# A nanobody against a VRR-NUC domain, one side chain at a time

An arginine stands in the middle of a strikingly basic helix on our target, a VRR-NUC domain-containing protein from Bacillota. From there the site runs across a short strand to a second helix, acidic at one end and hydrophobic at the other.

Target sequence: MLEKDIEKFLNDNIKKLGGRSYKFVSPGNSGVPDRIIFLPGGRIYFVELKTKKGRPSALQKLQRRRFKELGHEVYLLYGMEDVKVFLNGIT

Starting nanobody: QVQLQESGGGLVQAGGSLRLSCTTSGRTFLLQVISWFRQAPGEEREFVGAIRLSGGSTYYADSVKGRFTISRDNAKNTFYLQMNSLKTEDTAVYYCAAMKSGDYDDTKFVSYWGQGTQVTVSS

In silico complex, binder last:
């Protein structure tokens, strides 16, 4: 299963919840989370997607730590199963 | 708003077995991982093992692999750490930890900690 398939599943379900999922890019700042997700009611989630066998880079881990220090959780999700748990939790 | 309560700690002889429990309550629906950490006196908390709530994949520190097993009760919000072939080096306070992130072995990503339960392994 490719990372793009996992991402499409996430994005399709965010749309069903009335939200928007955007690719999150910060030029010059490697390792930022893959996606920023907006849901009704002012909810925002940062998500980092990996295949089940994928491993985040050291820069990705550093960015997740920085976000958490500022009070922002980054959800590191491995595969379709982690994405399903996440989606159930935000429903 | 998640509470974790460990139980099942105690005194056991080397070579023995002990099963720890971690009961979760509150708003648990965004949790991704339940992890176990342990802390010996004067040391930092170290990773023991973890279970993913999706699909039940488990991970273990090399020092406990083959001796410790994590499982969960599908009908309850309860997770178990089965500790077999215990060694005096396993003596520690054992902590259950809840992770919203998919990170499982780093205390800096723990969202909620339990109170800990003492395990003492005597020779």
């Amino acid at each position: 299963m490719l990372e793009k398939d996992i991402e499409k599943f996430l994005n399709d379900n965010i749309k069903k919840l009335g939200g928007r999922s955007y690719k999150f890019v910060s030029p010059g700042n490697s390792g930022v989370p893959d996606r920023i997700i907006f849901l009704p009611g002012g909810r925002i989630y940062f998500v980092e997607l990996k295949t089940k066998k994928g491993r985040p880079s050291a820069l990705q881990k550093l960015q997740r730590r920085r976000f958490k220090e500022l009070g922002h959780e980054v959800y590191l999700l491995y595969g379709m199963e982690d994405v399903k748990v996440f989606l159930n939790g935000i429903t | 708003q998640v509470q974790l309560q460990e139980s099942g700690g105690g005194l056991v002889q080397a070579g023995g077995s002990l099963r720890l429990s971690c009961t979760t309550s509150g708003r648990t629906f965004l949790l991704q991982v339940i992890s176990w950490f342990r802390q010996a006196p004067g040391e930092e908390r170290e990773f023991v093992g973890a279970i993913r709530l999706s699909g039940g994949s488990t991970y273990y520190a090399d020092s406990v692999k083959g001796r410790f097993t994590i499982s969960r009760d599908n009908a309850k919000n309860t997770f178990y750490l089965q500790m077999n072939s215990l060694k005096t080096e396993d003596t520690a306070v054992y902590y259950c930890a809840a992770m919203k992130s998919g990170d499982y072995d780093d205390t800096k990503f723990v969202s909620y900690w339990g109170q800990g339960t003492q395990v003492t392994v005597s020779s």

That arginine is Arg64, flanked by Lys61, Arg65 and Lys68. The nanobody's CDR3 lies along this helix and the neighbouring strand, CDR2 faces the target's Glu81 and Asp82, and CDR1 covers its Phe86 and Gly89. Numbering is sequential along each chain, with no antibody scheme applied.

Every structure and binding outcome here is computed, and nothing is measured. Each mutant is built on the best design so far, the incumbent, and compared with it.

## 1. Phenylalanine 109 to aspartate

Carrying phenylalanine 109 to aspartate, the predicted complex appears less stable than the incumbent. This CDR3 ring lies against the target's Lys61, Arg64 and Arg65, whereas the mutant cannot be placed reliably. An acid looks a natural partner for those residues, but their long aliphatic stems probably need a broad surface to rest on. Phe109 stays.

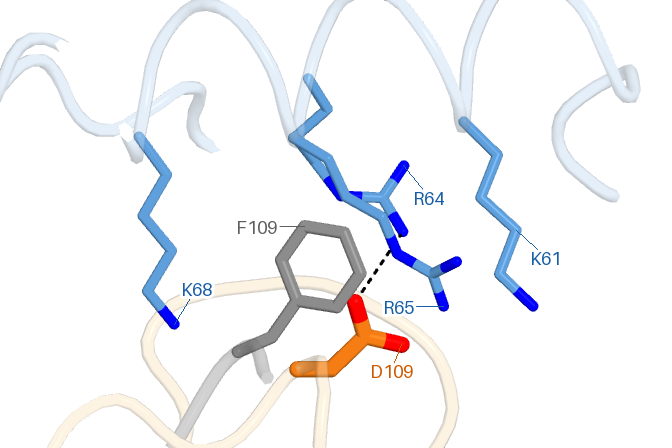
Phenylalanine 109 to aspartate, with the old side chain gray, the new one orange, and target Lys61, Arg64, Arg65 and Lys68 blue. In every panel, a dashed line is a polar contact in that particular model; the text goes by what most predictions agree on, which may be fewer bonds.

## 2. Serine 111 to asparagine

Mutating serine 111 to asparagine leaves predicted affinity about the same. The CDR3 serine only grazes the target's Lys68 and Glu73, while asparagine hydrogen-bonds to Glu73. At the rim, such a bond may merely replace one to water. The serine is kept.

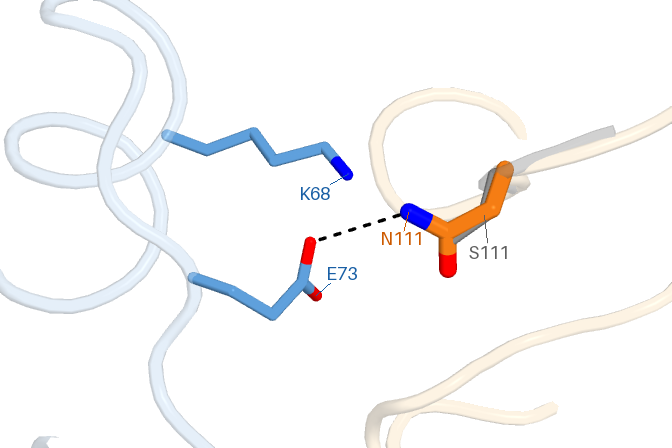
Serine 111 to asparagine, beside target Lys68 and Glu73.

## 3. Glycine 55 to aspartate

Judged against the incumbent, glycine 55 to aspartate confers improved predicted binding. The glycine, in CDR2, hardly reaches the target's Glu81, but aspartate forms a salt bridge with Lys52 on a target loop. Pairing with that positive charge plausibly explains the gain, and Asp55 is carried forward.

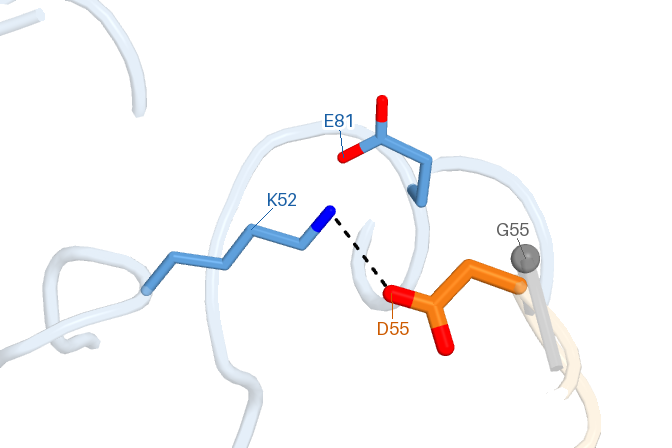
Glycine 55 to aspartate, with target Lys52 and Glu81.

## 4. Valine 110 to leucine

With valine 110 changed to leucine, the modelled complex appears far less stable than the incumbent. The valine only brushes the target's Lys68, yet the mutant has no dependable pose. Contacts do not explain this, though the beta-branched valine may help shape CDR3. Val110 remains.

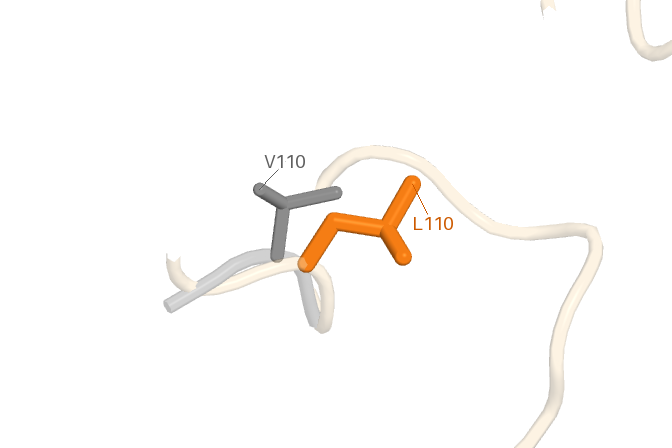
Valine 110 to leucine, with no target residue near enough to draw.

## 5. Arginine 52 to leucine

Changing the binder's arginine 52 to leucine sharply decreases its predicted affinity. This CDR2 arginine rests on the target's Tyr78 and forms a salt bridge with Asp82; with leucine, the docking becomes uncertain. A shorter, uncharged side chain cannot pair with the carboxylate, which is probably the cost. The incumbent stands.

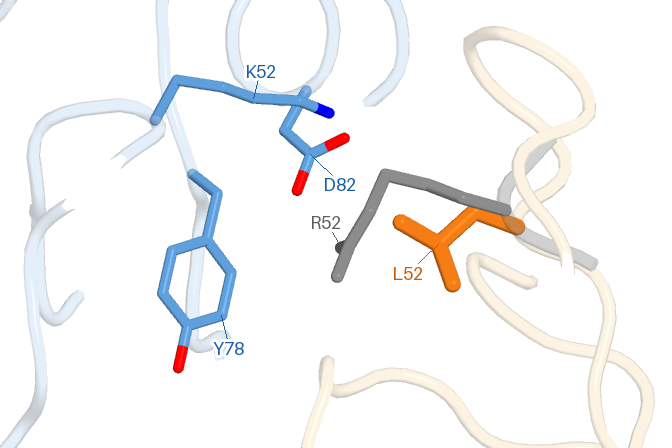
Arginine 52 to leucine, near target Lys52, Tyr78 and Asp82.

## 6. Serine 54 to asparagine

Relative to the incumbent, serine 54 to asparagine confers diminished predicted binding. The CDR2 serine tucks against the target's Glu81 and Asp82, hydrogen-bonding to the latter. Asparagine keeps that bond but leans on Val85 instead, while the binder's Gln32 and Lys108 lose their packing against target Leu77 and Arg65, respectively. The extra bulk seems to shift the nanobody, and the serine stays.

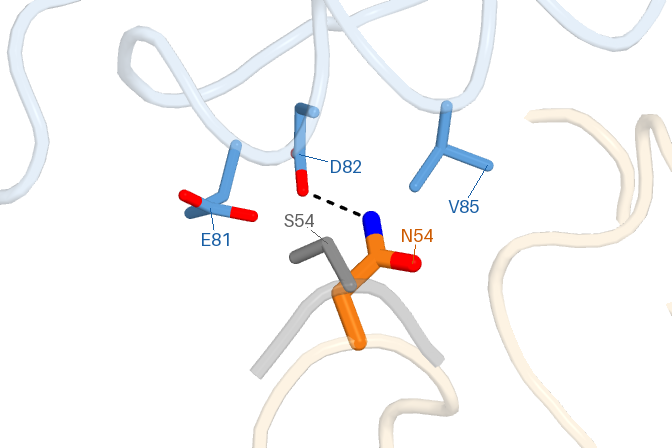
Serine 54 to asparagine, with target Glu81, Asp82 and Val85.

## 7. Phenylalanine 109 to glutamate

Carrying phenylalanine 109 to glutamate, the computed complex appears much less stable than the incumbent. The ring's packing against target Lys61, Arg64 and Arg65 gives way to no convincing arrangement. A longer acid does not rescue the position, suggesting that charge cannot replace the ring. The mutation is dropped.

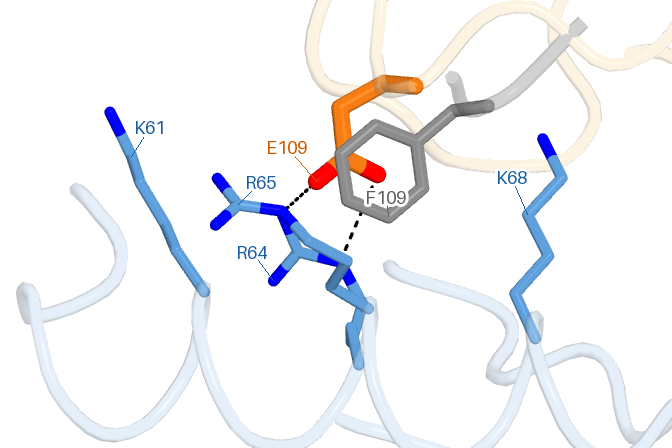
Phenylalanine 109 to glutamate, alongside target Lys61, Arg64, Arg65 and Lys68.

## 8. Methionine 99 to arginine

Mutating methionine 99 to arginine increases predicted affinity. The CDR3 methionine has no consistent contact, and arginine brings a positive charge near the target's Arg64, which by itself should be unfavourable. Elsewhere, the binder's Gln32 gains packing against target Asp82 and Val85 and a hydrogen bond to the Asp82 backbone, while binder Arg52 leaves target Tyr78. The benefit may therefore be indirect, through a reseating of the loops. Arg99 joins the incumbent.

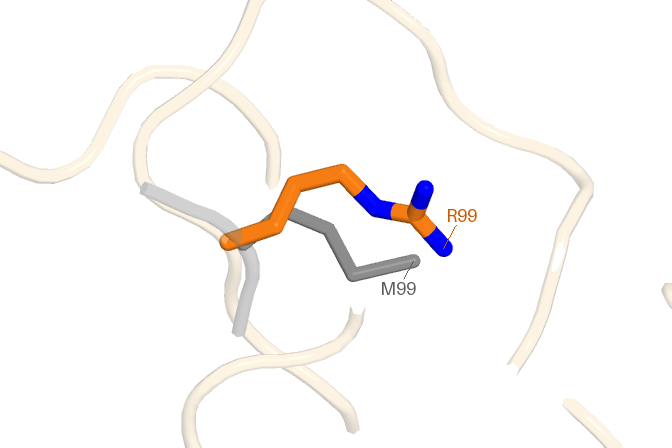
Methionine 99 to arginine, with no target residue within drawing range.

## 9. Serine 54 to histidine

Judged against the incumbent, serine 54 to histidine greatly diminishes predicted binding. Serine fits against target Glu81 and Asp82 with its hydrogen bond in place, but the histidine mutant finds no trustworthy pose. Together with asparagine, this suggests there is little room here. Ser54 is retained.

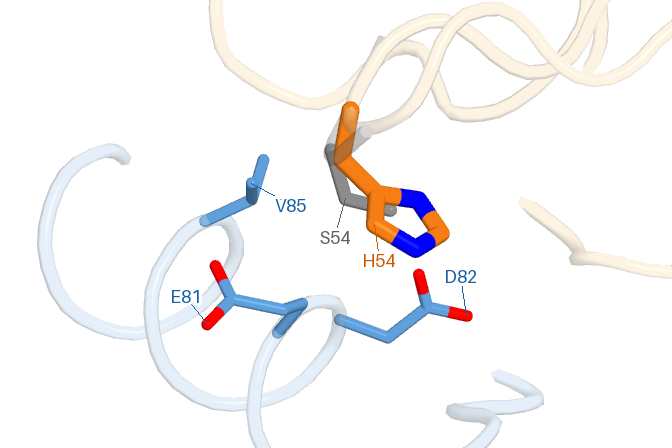
Serine 54 to histidine, beside target Glu81, Asp82 and Val85.

## 10. Lysine 100 to tyrosine

With lysine 100 changed to tyrosine, the predicted complex appears far less stable than the incumbent. Either side chain lies against the target's Glu73 and Tyr75. The difference is next door in CDR3, where Ser101 loses its hydrogen bonds to the backbone of target Val74 and Leu76. The rigid ring probably disturbs the loop's alignment with the strand, and the lysine stays.

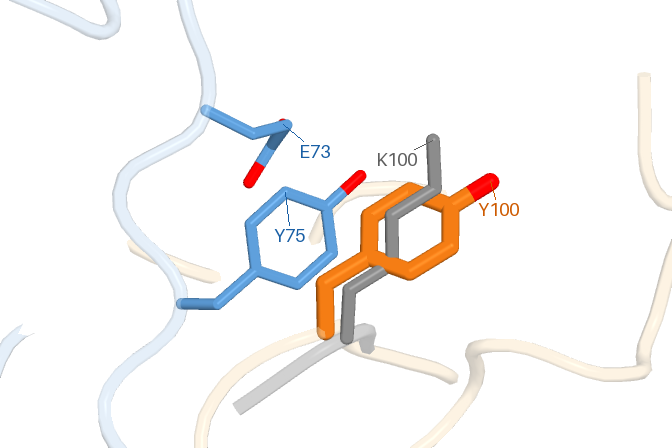
Lysine 100 to tyrosine, with target Glu73 and Tyr75.

## 11. Lysine 108 to serine

Changing lysine 108 to serine leaves computed affinity essentially unchanged. This CDR3 lysine presses against the target's Arg65 despite their like charges. Serine hydrogen-bonds to that arginine, and the binder's Asp106 gains a salt bridge to it. Lost packing may offset the friendlier electrostatics, and the incumbent keeps its lysine.

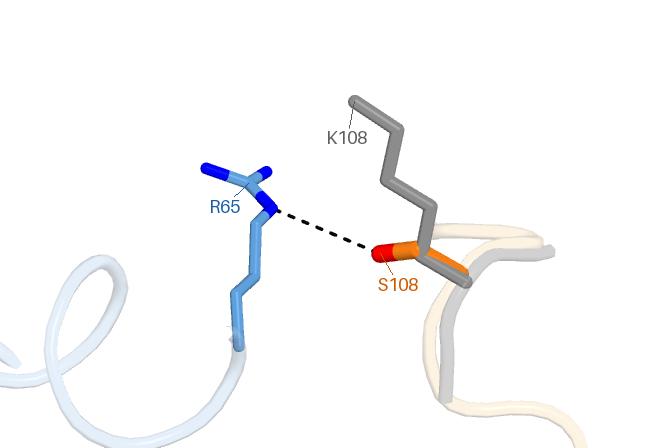
Lysine 108 to serine, next to target Arg65.

## 12. Glutamine 32 to glycine

Compared with the incumbent, glutamine 32 to glycine confers much weaker predicted binding. The CDR1 glutamine nestles among target Leu77, Asp82 and Val85 and hydrogen-bonds to the Asp82 backbone. Glycine has no side chain to do either job, which likely explains why the mutant cannot be docked with confidence. Gln32 remains.

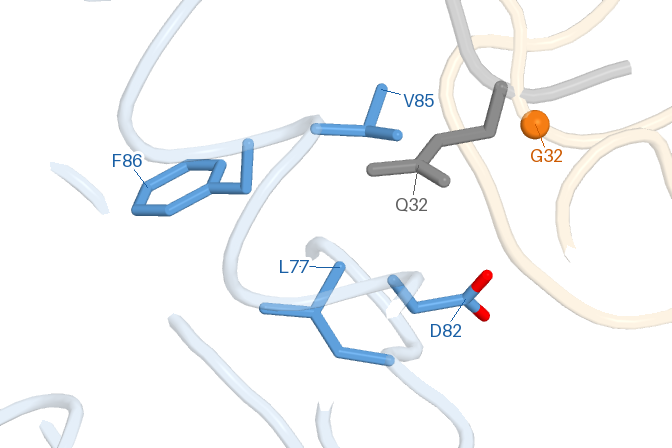
Glutamine 32 to glycine, among target Leu77, Asp82, Val85 and Phe86.

## 13. Leucine 30 to isoleucine

Carrying leucine 30 to isoleucine, the modelled complex appears less stable than the incumbent. The CDR1 leucine covers target Phe86 and Gly89, while isoleucine reaches only Gly89. The binder's Gln32 and Ser54 also lose packing against target Leu77 and Asp82, respectively. With hydrophobicity so similar, the position of the branch seems to matter. The leucine is kept.

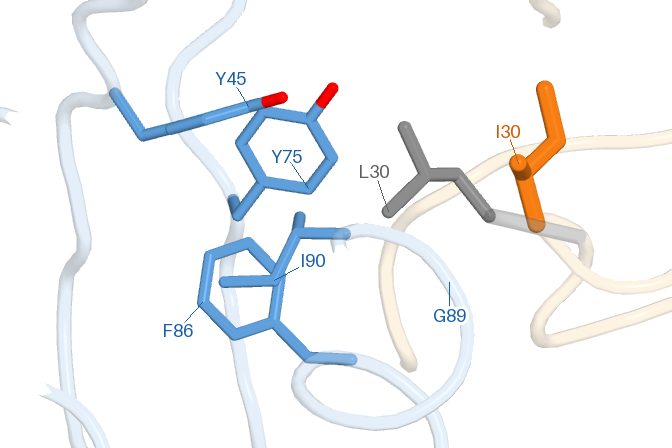
Leucine 30 to isoleucine, with target Tyr45, Tyr75, Phe86, Gly89 and Ile90.

## 14. Lysine 108 to glutamate

Mutating lysine 108 to glutamate increases predicted affinity. Glutamate preserves the packing against target Arg65 and turns a repulsion into a salt bridge. The backbones of binder Glu108 and Val110 also gain hydrogen bonds to target Lys68. Unlike serine, it offers packing and opposite charge together, a likely reason for the difference. Glu108 is carried forward.

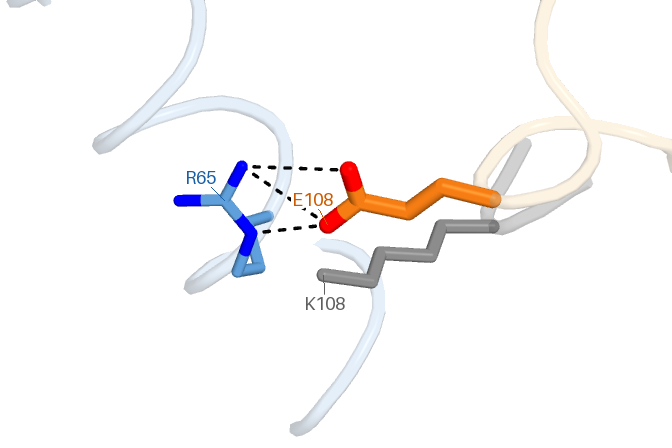
Lysine 108 to glutamate, beside target Arg65.

## 15. Glutamate 108 to aspartate

Judged against the incumbent, glutamate 108 to aspartate confers diminished predicted binding. The salt bridge to target Arg65 survives, but the packing against it and this residue's backbone hydrogen bond to target Lys68 do not. Glutamate's extra methylene apparently matters as well as its charge, and Glu108 stays.

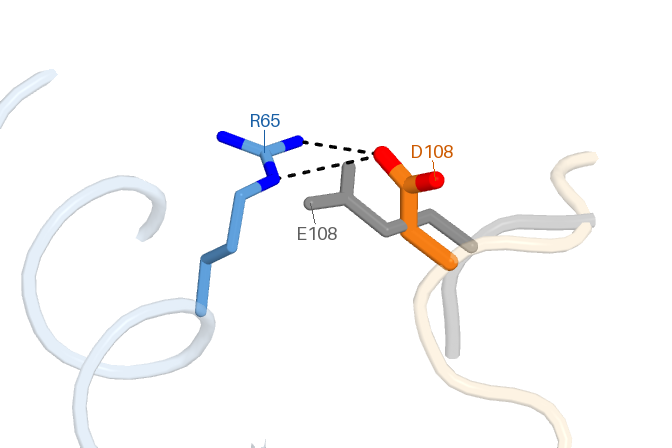
Glutamate 108 to aspartate, with target Arg65.

## 16. Phenylalanine 109 to methionine

With phenylalanine 109 changed to methionine, the computed complex appears far less stable than the incumbent. Both residues touch the target's Arg64, Arg65 and Lys68, so the contacts alone do not explain the drop. Methionine may lack the flat surface and cation–π attraction that a ring can offer, as do both acids. Phe109 is retained.

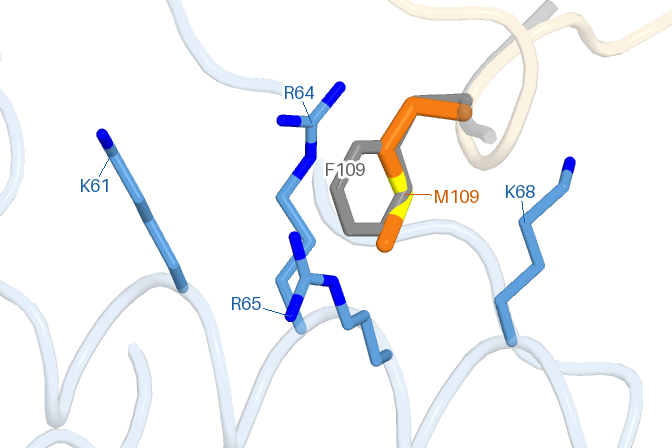
Phenylalanine 109 to methionine, near target Lys61, Arg64, Arg65 and Lys68.

## 17. Arginine 52 to tyrosine

Changing the binder's arginine 52 to tyrosine greatly decreases its predicted affinity. In the incumbent, the arginine's contact is the salt bridge to target Asp82, and with tyrosine no reliable pose emerges. As with leucine, the missing positive charge is the likeliest cause. The incumbent stands.

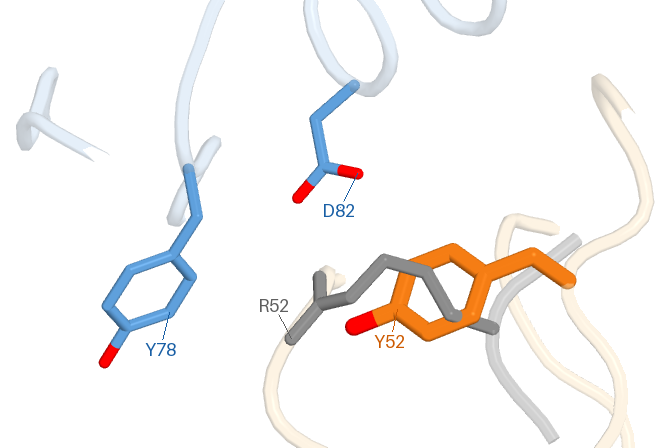
Arginine 52 to tyrosine, beside target Tyr78 and Asp82.

## The resulting design and what the target wants

The best design carries glycine 55 to aspartate, methionine 99 to arginine and lysine 108 to glutamate. It is predicted to bind far better than the start, with a confidently modelled interface.

Final nanobody: QVQLQESGGGLVQAGGSLRLSCTTSGRTFLLQVISWFRQAPGEEREFVGAIRLSDGSTYYADSVKGRFTISRDNAKNTFYLQMNSLKTEDTAVYYCAARKSGDYDDTEFVSYWGQGTQVTVSS

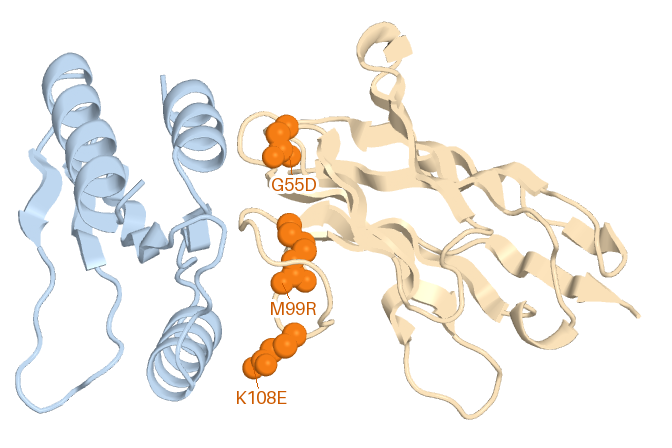
The whole final complex, with the target pale blue, the binder pale orange and side chains that differ from the start as orange spheres.

Along the target's basic helix, the predictions favour an aromatic ring at binder position 109 and, at 108, an acid long enough to lie against target Arg65 while pairing with it. On the strand, they favour a CDR3 that keeps Lys100 and holds Ser101 and Gly102 against the target's backbone, with binder Asp103 bridging to target Arg64.

At the other helix, the target's Asp82 is the hub. The models prefer a positive arginine at binder position 52, a small hydrogen-bonding serine at 54 and a glutamine at 32, with leucine at 30 reaching target Phe86. They also favour the binder's Asp55 and Arg99, though the reasons are less secure: the aspartate's salt bridge is not among the final contacts, and the arginine seems to act indirectly.

The predictions argue against replacing the ring at binder position 109, neutralising 52, enlarging 54, stripping the side chain from 32 or putting tyrosine at 100. Even conservative swaps at 30, 108 and 110 lower predicted binding, so this surface appears to select for length and shape as well as charge.